# Fitting a helical minibinder to a MaoC domain protein

An exposed surface that mixes acidic, polar and aromatic groups poses an awkward chemical problem: a binder must cover the greasy parts while compensating the polar ones for the water they lose. The target here, a MaoC domain protein from Peptoniphilus, presented such a surface, built from strands, loops and a little helix.

Target sequence: MYLEDYFVGQTFNIDSVKITEEHILEHAKKYDPRPFHLDKSVAEKTRFKKLFASGLMTLNVCWGEWVKTKIDEKGVIAGIGMDNIRWLAPVFADDELHSILTVSEITPSVKNPHGVVKFDMVSMNQNDEIVLTLTAIVLIAKNPSI

Starting minibinder, 80 residues: MTPEQRERRIRRTARLLTRSLRRALRSYRRGEASSRQLKSYLRYLIRDLRSSPDARDYRDLIRRLEEVLERAERRDRRRR

Predicted starting complex, target first:
């Protein structure tokens, strides 16, 4: 989709992705090596009582599933920010995460062949608990054929 | 995912998409979205739901979306 294809309130549903323990450990080792993301015995002593995913992993997985839809692929120039990131519940192995993106704002430009689109993303687990919210800020091209 | 969890998710998704459709139609009626934008969105939703493993569970929603799309296409033909 190009800039002209978006309107405020437009919603995109992203199919579930399953979270694996292997993925939790691999991501944490490289990007967020806290003991409670790596060691079940340490994690059992936390308020969450078992190994849980890095919040950064949850963000990467859910955002990645949006990118895989290729909906914005033709128009996307660059991600330029993310605002109001909240991790509202833990994510465990075998959780199934489902995300919904809603267009919250469109800022066109008179001078430039692009505009800014804001997407509010909400990610939920298999029990309908919200695990992640954020606003993605994306630079999107105008349709060159118009 | 259990069958009960899957069914709850399908119902929630259908309610959210119905609410999104109502918002899209309101935006169109207010002139905040064009007929082209509305039709593009309706085609996306229909394609997305048809490609789902749960497409059979969305068949009534798909039919409703197709009816709205057809009405929008008829309106545009009358304007030409």

All structures and outcomes here were computed, and none was measured at the bench. The starting binder had no well-defined position on the target. Each variant was made from, and compared with, the best design so far.

## Y44F

Binder Tyr44, in helix 2, had no assignable partners when Y44F removed its hydroxyl. No effect on affinity was expected, and the starting design stayed. Phe44 did settle against target Met1, Phe12 and Ile71, but reaching this hydrophobic patch brought no evident advantage.

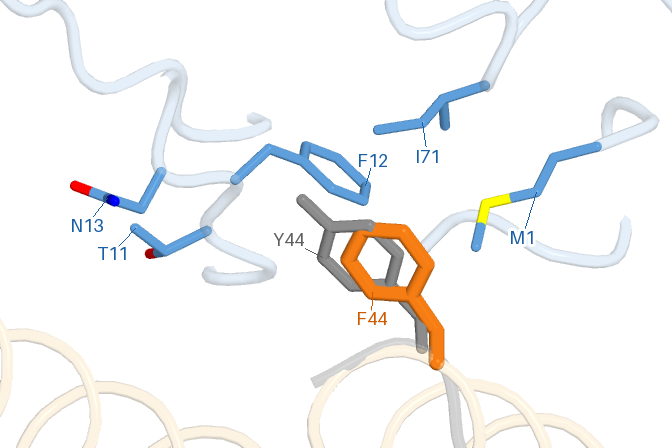
Y44F near target Met1, Phe12 and Ile71, with the old side chain gray, the new one orange and target residues blue. Each close-up shows one of several predicted models, with close polar atoms joined by dashes; the description keeps to bonds found in a majority of the models.

## S40Q

S40Q lengthened binder Ser40, a helix 2 residue with no defined contacts. The predicted binding outcome was a wash, and the replacement was dropped. Glutamine offers hydrogen bonds at longer reach, but the binder remained without a reliable placement.

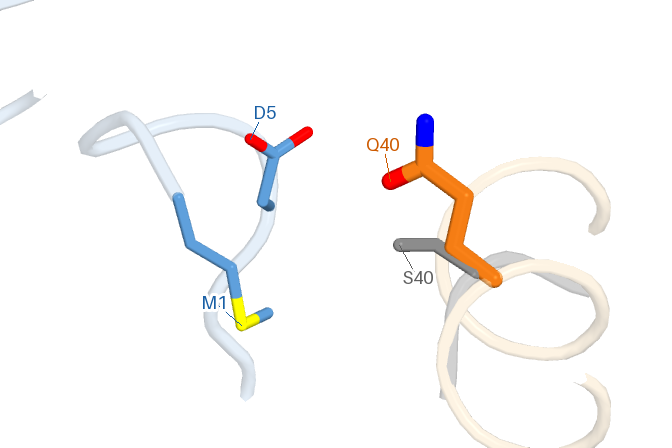
S40Q beside target Met1 and Asp5.

## R23L and R75A

This variant removed the charges of binder Arg23 in helix 1 and Arg75 in helix 3, neither with an identifiable partner. The modelled consequence for complex formation was a loss, so both arginines stayed. No definite pose emerged; shedding positive charge may have reduced attraction to an acidic surface.

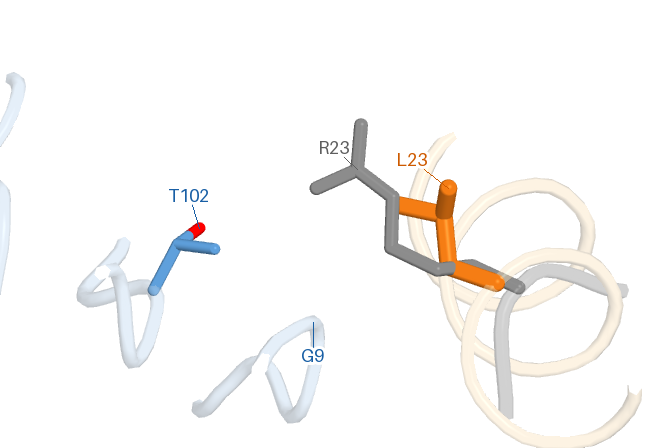
R23L near target Gly9 and Thr102.

## R23M and S27D

Binder Arg23 and Ser27, both in helix 1 and without established contacts, became methionine and aspartate. There was reason to expect weaker binding, and the pair was discarded. Placement remained uncertain. Reduced positive charge was again a possible cause, though neither replacement was tested alone.

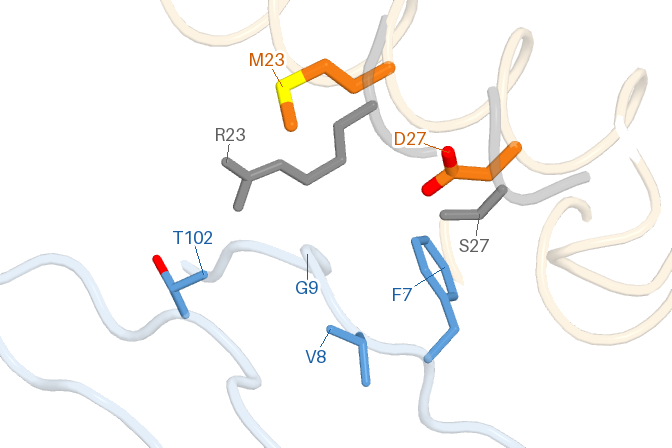
R23M and S27D with target Phe7, Val8, Gly9 and Thr102.

## L16G and Y44M

Binder Leu16 in helix 1 became glycine and Tyr44 in helix 2 became methionine; neither had defined partners beforehand. The predicted effect on affinity was strongly beneficial, making this the best design so far.

The binder now took a definite position, with Met44 against target Phe12 and Ile71, and Gly16 grazing target Asn13. Removing leucine may have let helix 1 approach, and flexible methionine may have suited the hydrophobic patch, but their contributions could not be separated.

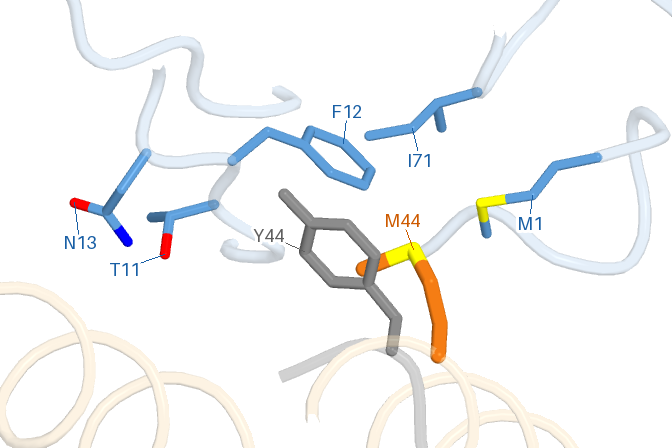
Y44M among target Met1, Phe12 and Ile71.

## S20M

Binder Ser20, in helix 1, hydrogen-bonded to target Thr11 and Asn13 before methionine replaced it. Against the best design so far, the computed binding outcome was a large loss, and serine stayed. The binder no longer docked convincingly, probably because a long nonpolar chain could neither replace the hydroxyl's bonds nor fit so close to the strand.

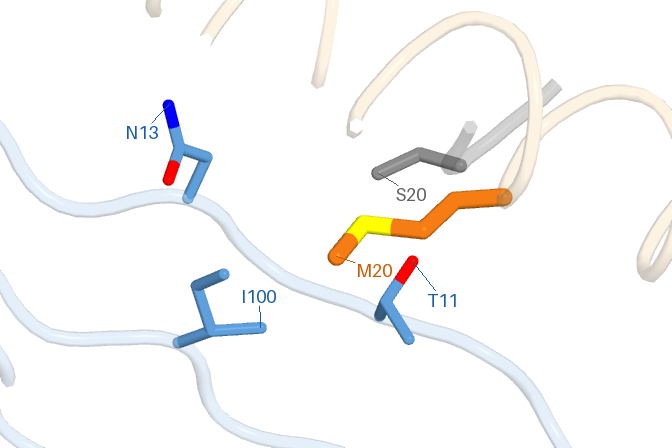
S20M with target Thr11, Asn13 and Ile100.

## S40Q alongside Gly16 and Met44

S40Q came up again, now with binder Ser40 just brushing target Asp5. Its predicted consequence for complex formation was a gain, and it was carried forward.

Gln40 lay against Asp5 and hydrogen-bonded to it, although binder Met44 lost its contact with target Ile71. The extra reach apparently became useful once the rest of the binder held helix 2 in place.

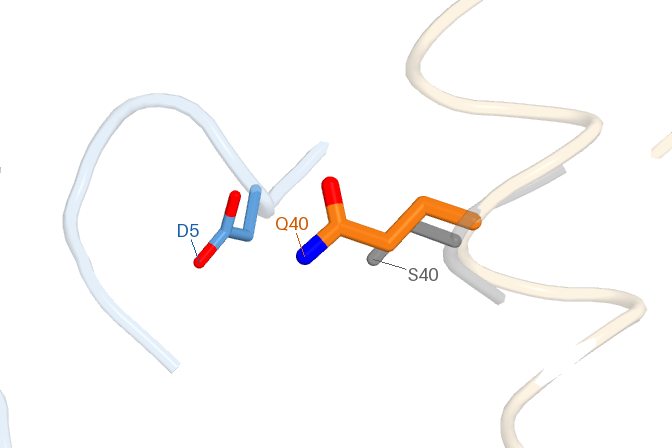
S40Q next to target Asp5.

## A33Y

Binder Ala33, a loop residue resting on target Phe7, was enlarged to tyrosine. There was reason to expect much weaker binding, so alanine was retained. The binder adopted a different pose, with Tyr33 against target Leu88, suggesting that the space beside Phe7 could take a methyl group but not a ring.

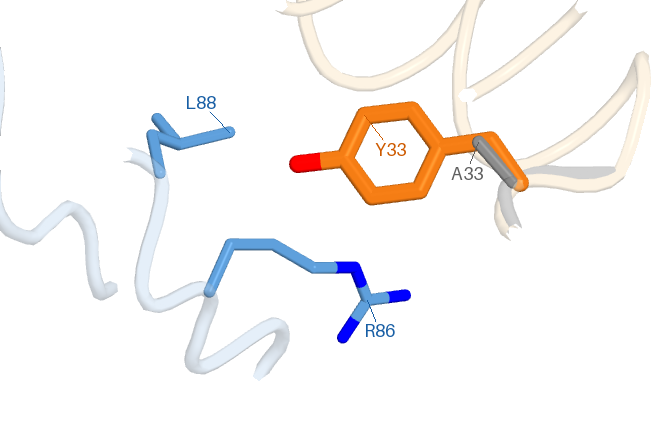
A33Y near target Arg86 and Leu88, with the earlier binder superposed on the variant's pose.

## A24G and E32K

Binder Ala24 in helix 1, which leaned on target Phe7, became glycine, while loop residue Glu32, which skimmed target Phe7 and Val8, became lysine. The modelled effect on affinity was severely detrimental, and neither was kept.

Gly24 scarcely reached Phe7, and Lys32 remained as peripheral as the glutamate. Lost methyl packing and a less stable helix were plausible causes, though the charge reversal could have contributed.

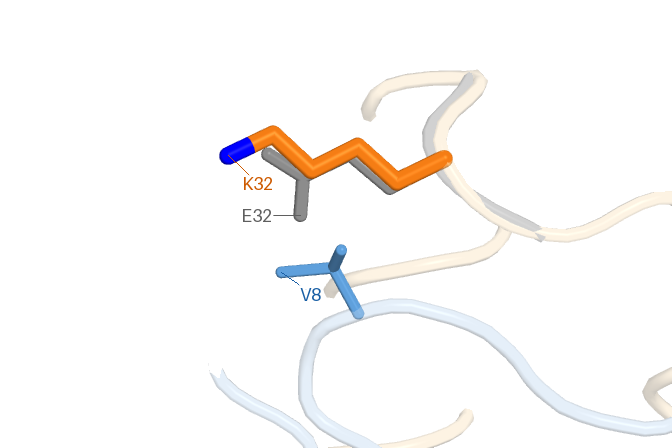
E32K beside target Val8.

## Q5H

Histidine replaced binder Gln5, early in helix 1 and only in glancing contact with target Glu96. The predicted binding outcome was a draw, leaving glutamine in place. His5 made the same marginal contact, so presumably little was gained or surrendered.

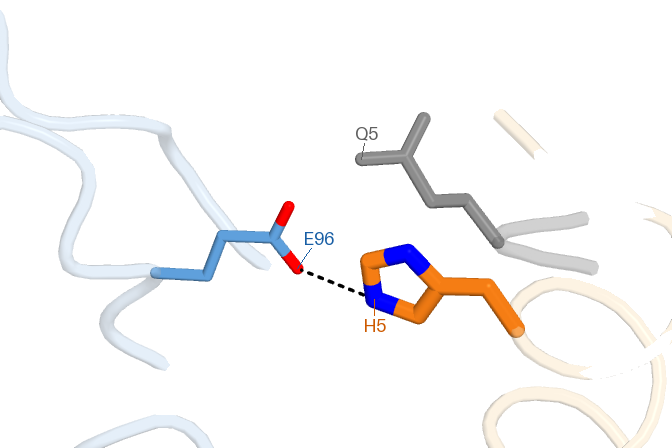
Q5H near target Glu96.

## A24L

A24L enlarged the binder methyl group that sat against target Phe7. The computed consequence for complex formation was a loss, and the variant was set aside. Leu24 met target Ile130 in a different binding arrangement, probably because the original one lacked room for it.

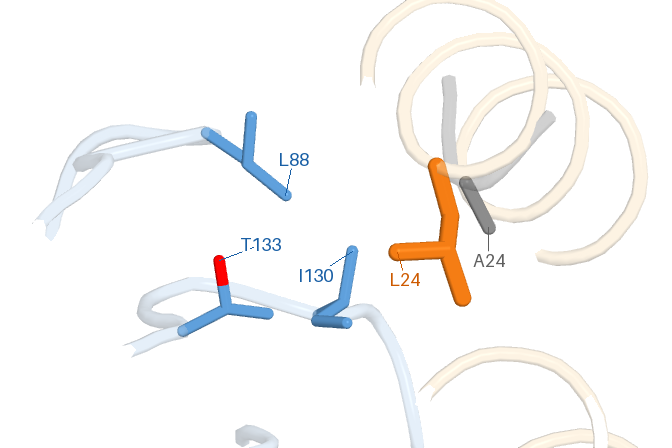
A24L near target Leu88, Ile130 and Thr133, with the earlier binder superposed on the variant's pose.

## A33D and R36Y

Binder Ala33, against target Phe7, became aspartate. Binder Arg36 in helix 2, which bonded to the backbone of target Glu4 and formed a salt bridge with Asp5, became tyrosine. Much weaker binding was expected, and both were rejected.

The complex lost its defined arrangement. A carboxylate beside an aromatic ring, or a bulky tyrosine in place of the salt bridge, could each have been responsible.

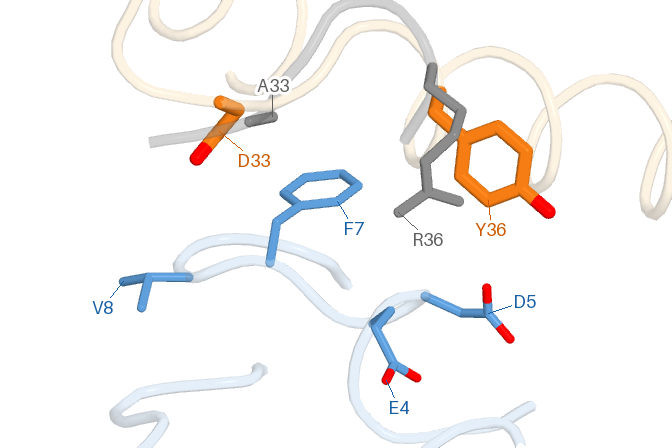
R36Y and A33D superposed on the earlier design's pose, with target Glu4, Asp5, Phe7 and Val8.

## A14R

Binder Ala14, in helix 1, had no persistent contact with the target when arginine replaced it. The predicted effect on affinity was beneficial, and this became the best design so far.

Arg14 found no lasting partner either, but binder Arg12 gained a hydrogen bond to target His98. Direct contact therefore did not explain the result; added positive charge or a small adjustment of the helix might have.

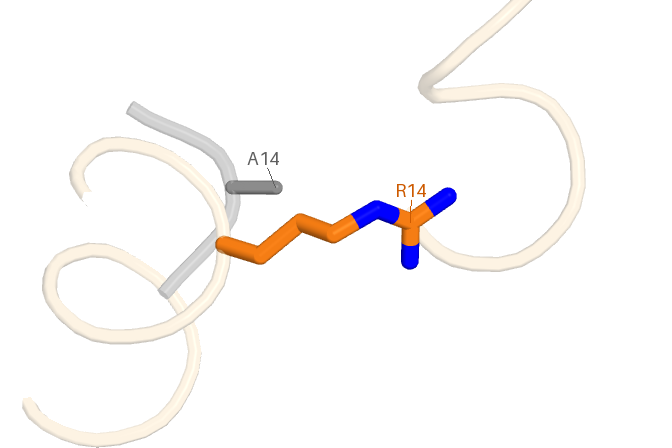
A14R, with no target residue near enough to be drawn.

## A24S

A24S added a hydroxyl to binder Ala24, where it met target Phe7. The modelled binding outcome was a loss, so alanine remained. Ser24 still lay against the ring, and the likely cost was burying a polar group against a nonpolar surface.

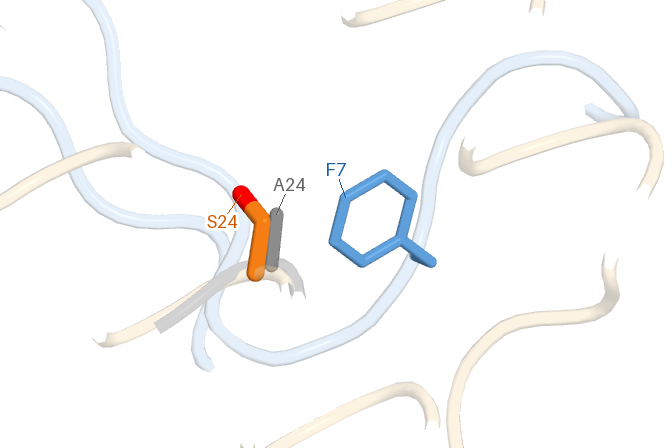
A24S beside target Phe7.

## A72V

Valine replaced binder Ala72, a helix 3 residue with no sustained target contact. The predicted consequence for complex formation was no difference, and it was not adopted. Val72 also stayed clear of the target, which probably explains the indifference.

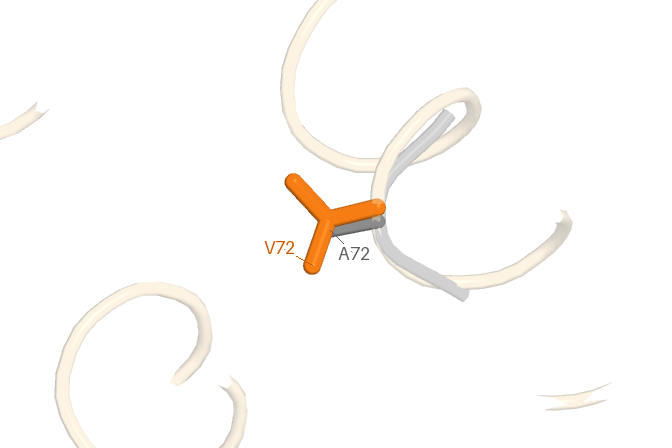
A72V, with no target residue within drawing distance.

## Q5E and A24S

Binder Gln5, by now hydrogen-bonded to target Glu96, became glutamate, and Ala24, on target Phe7, again became serine. There was reason to expect far weaker binding, and the pair was dropped.

Glu5 only grazed target Lys18, while Ser24 kept its Phe7 contact and bonded to the backbone of target Thr11. Binder Leu17, Ser20 and Ser27 gained packing against target Asn13, Thr11 and Gly9, respectively. However, hydrogen bonds disappeared from binder Arg12 to target His98, and from Ser20 to Thr11 and Asn13. The setback exceeded that of A24S alone, suggesting that Q5E added a cost.

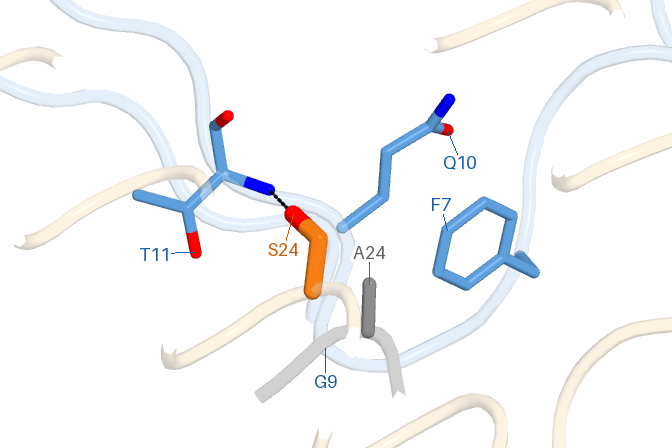
A24S with target Phe7, Gly9, Gln10 and Thr11.

## Q5E and S27A

Here Q5E, at the binder's contact with target Glu96, accompanied S27A in helix 1. Binder Ser27 had touched target Phe7 and hydrogen-bonded to the Val8 backbone. The computed effect on affinity was detrimental, and neither replacement was retained.

Glu5 formed a salt bridge with target Lys18 but pressed against the like-charged Glu96. Ala27 kept the Phe7 contact without the backbone bond, and binder Arg12 lost its bond to target Ser16. Repulsion and lost hydrogen bonds plausibly outweighed the new ion pair.

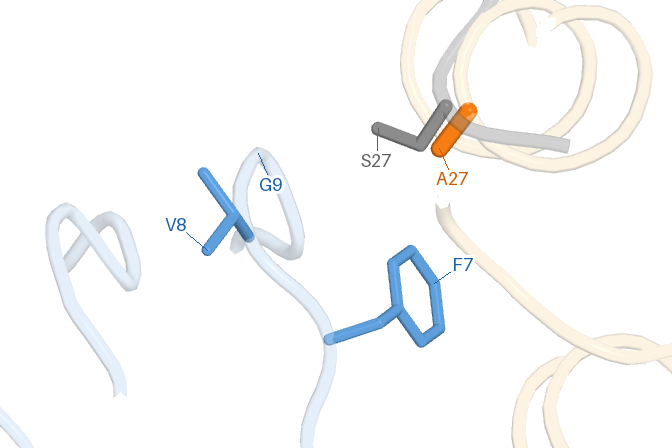
S27A near target Phe7, Val8 and Gly9.

## Q37L

Leucine replaced binder Gln37 in helix 2, which had bonded to the backbone of target Glu4 and Tyr6 while lying against Phe7. The predicted binding outcome was a heavy loss, so glutamine stayed. No dependable pose remained. Leucine is of similar size but has no side-chain amide, which suggests that those backbone bonds helped anchor the helix.

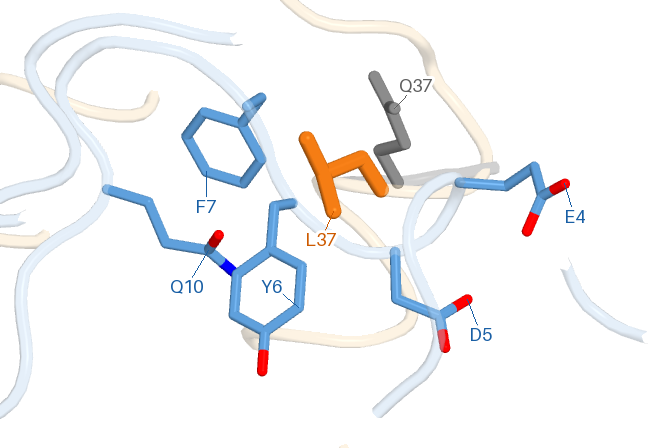
Q37L superposed on the earlier design's pose, with target Glu4, Tyr6 and Phe7.

## R36N

R36N shortened and neutralized binder Arg36, the partner of target Asp5 and the Glu4 backbone. It made no appreciable difference to modelled complex formation, and arginine was kept. Asn36 held no steady target contact, so those interactions appeared dispensable, perhaps because they were exposed to water. In hindsight, the lost salt bridge alone probably did not explain the result of A33D with R36Y.

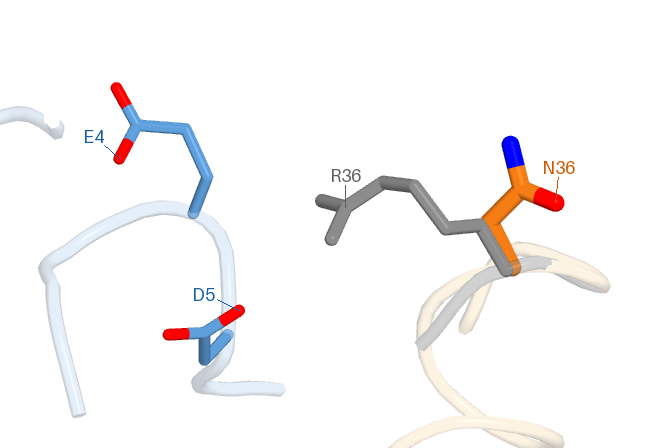
R36N beside target Glu4 and Asp5.

## The design with A14R, L16G, S40Q and Y44M

The best design overall carried these four replacements. It had a confidently modelled interface and was predicted to bind far better than the start.

Final sequence: MTPEQRERRIRRTRRGLTRSLRRALRSYRRGEASSRQLKQYLRMLIRDLRSSPDARDYRDLIRRLEEVLERAERRDRRRR

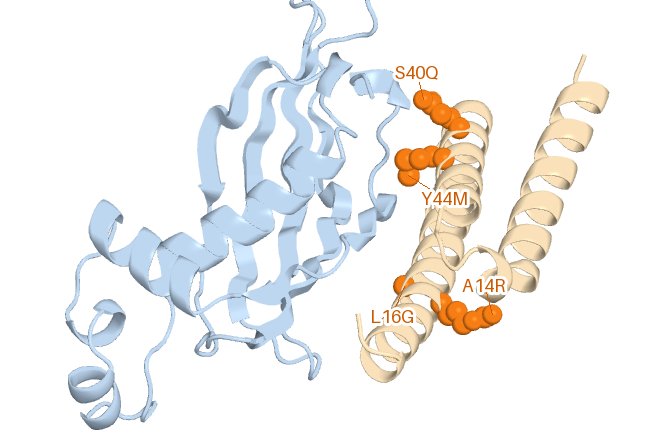
The final complex, with the target pale blue, the binder pale orange and side chains that differ from the start as orange spheres.

## What this target wants from a binder

The predictions favored surrounding target Phe7 with binder Ala24, Ser27, Ala33, Gln37 and Tyr41. Positions 24 and 33 did best with small nonpolar side chains: every variant that replaced either alanine lost ground. Methionine at binder position 44, against target Phe12, was favored together with glycine at 16, though only the pair was tested.

Around this core, the predictions favored hydrogen-bonding side chains of suitable length: a short serine at 20 for target Thr11 and Asn13, glutamine at 37 for the backbone of target Glu4 and Tyr6, and, once the binder was seated, glutamine at 40 for target Asp5.

They also leaned toward a positively charged helix 1. Binder Arg8 and Arg15 paired with target Glu96 and Asp128, and Arg12 bonded to target Ser16 and His98, although none of these arginines was varied. Arg14 helped without a steady contact, whereas the charge at 36 in helix 2 appeared optional. The changes to avoid, by these predictions, were extra bulk at 20, 24 or 33, a hydroxyl at 24, nonpolar replacements at 20 or 37, and probably an acid at 5, beside target Glu96.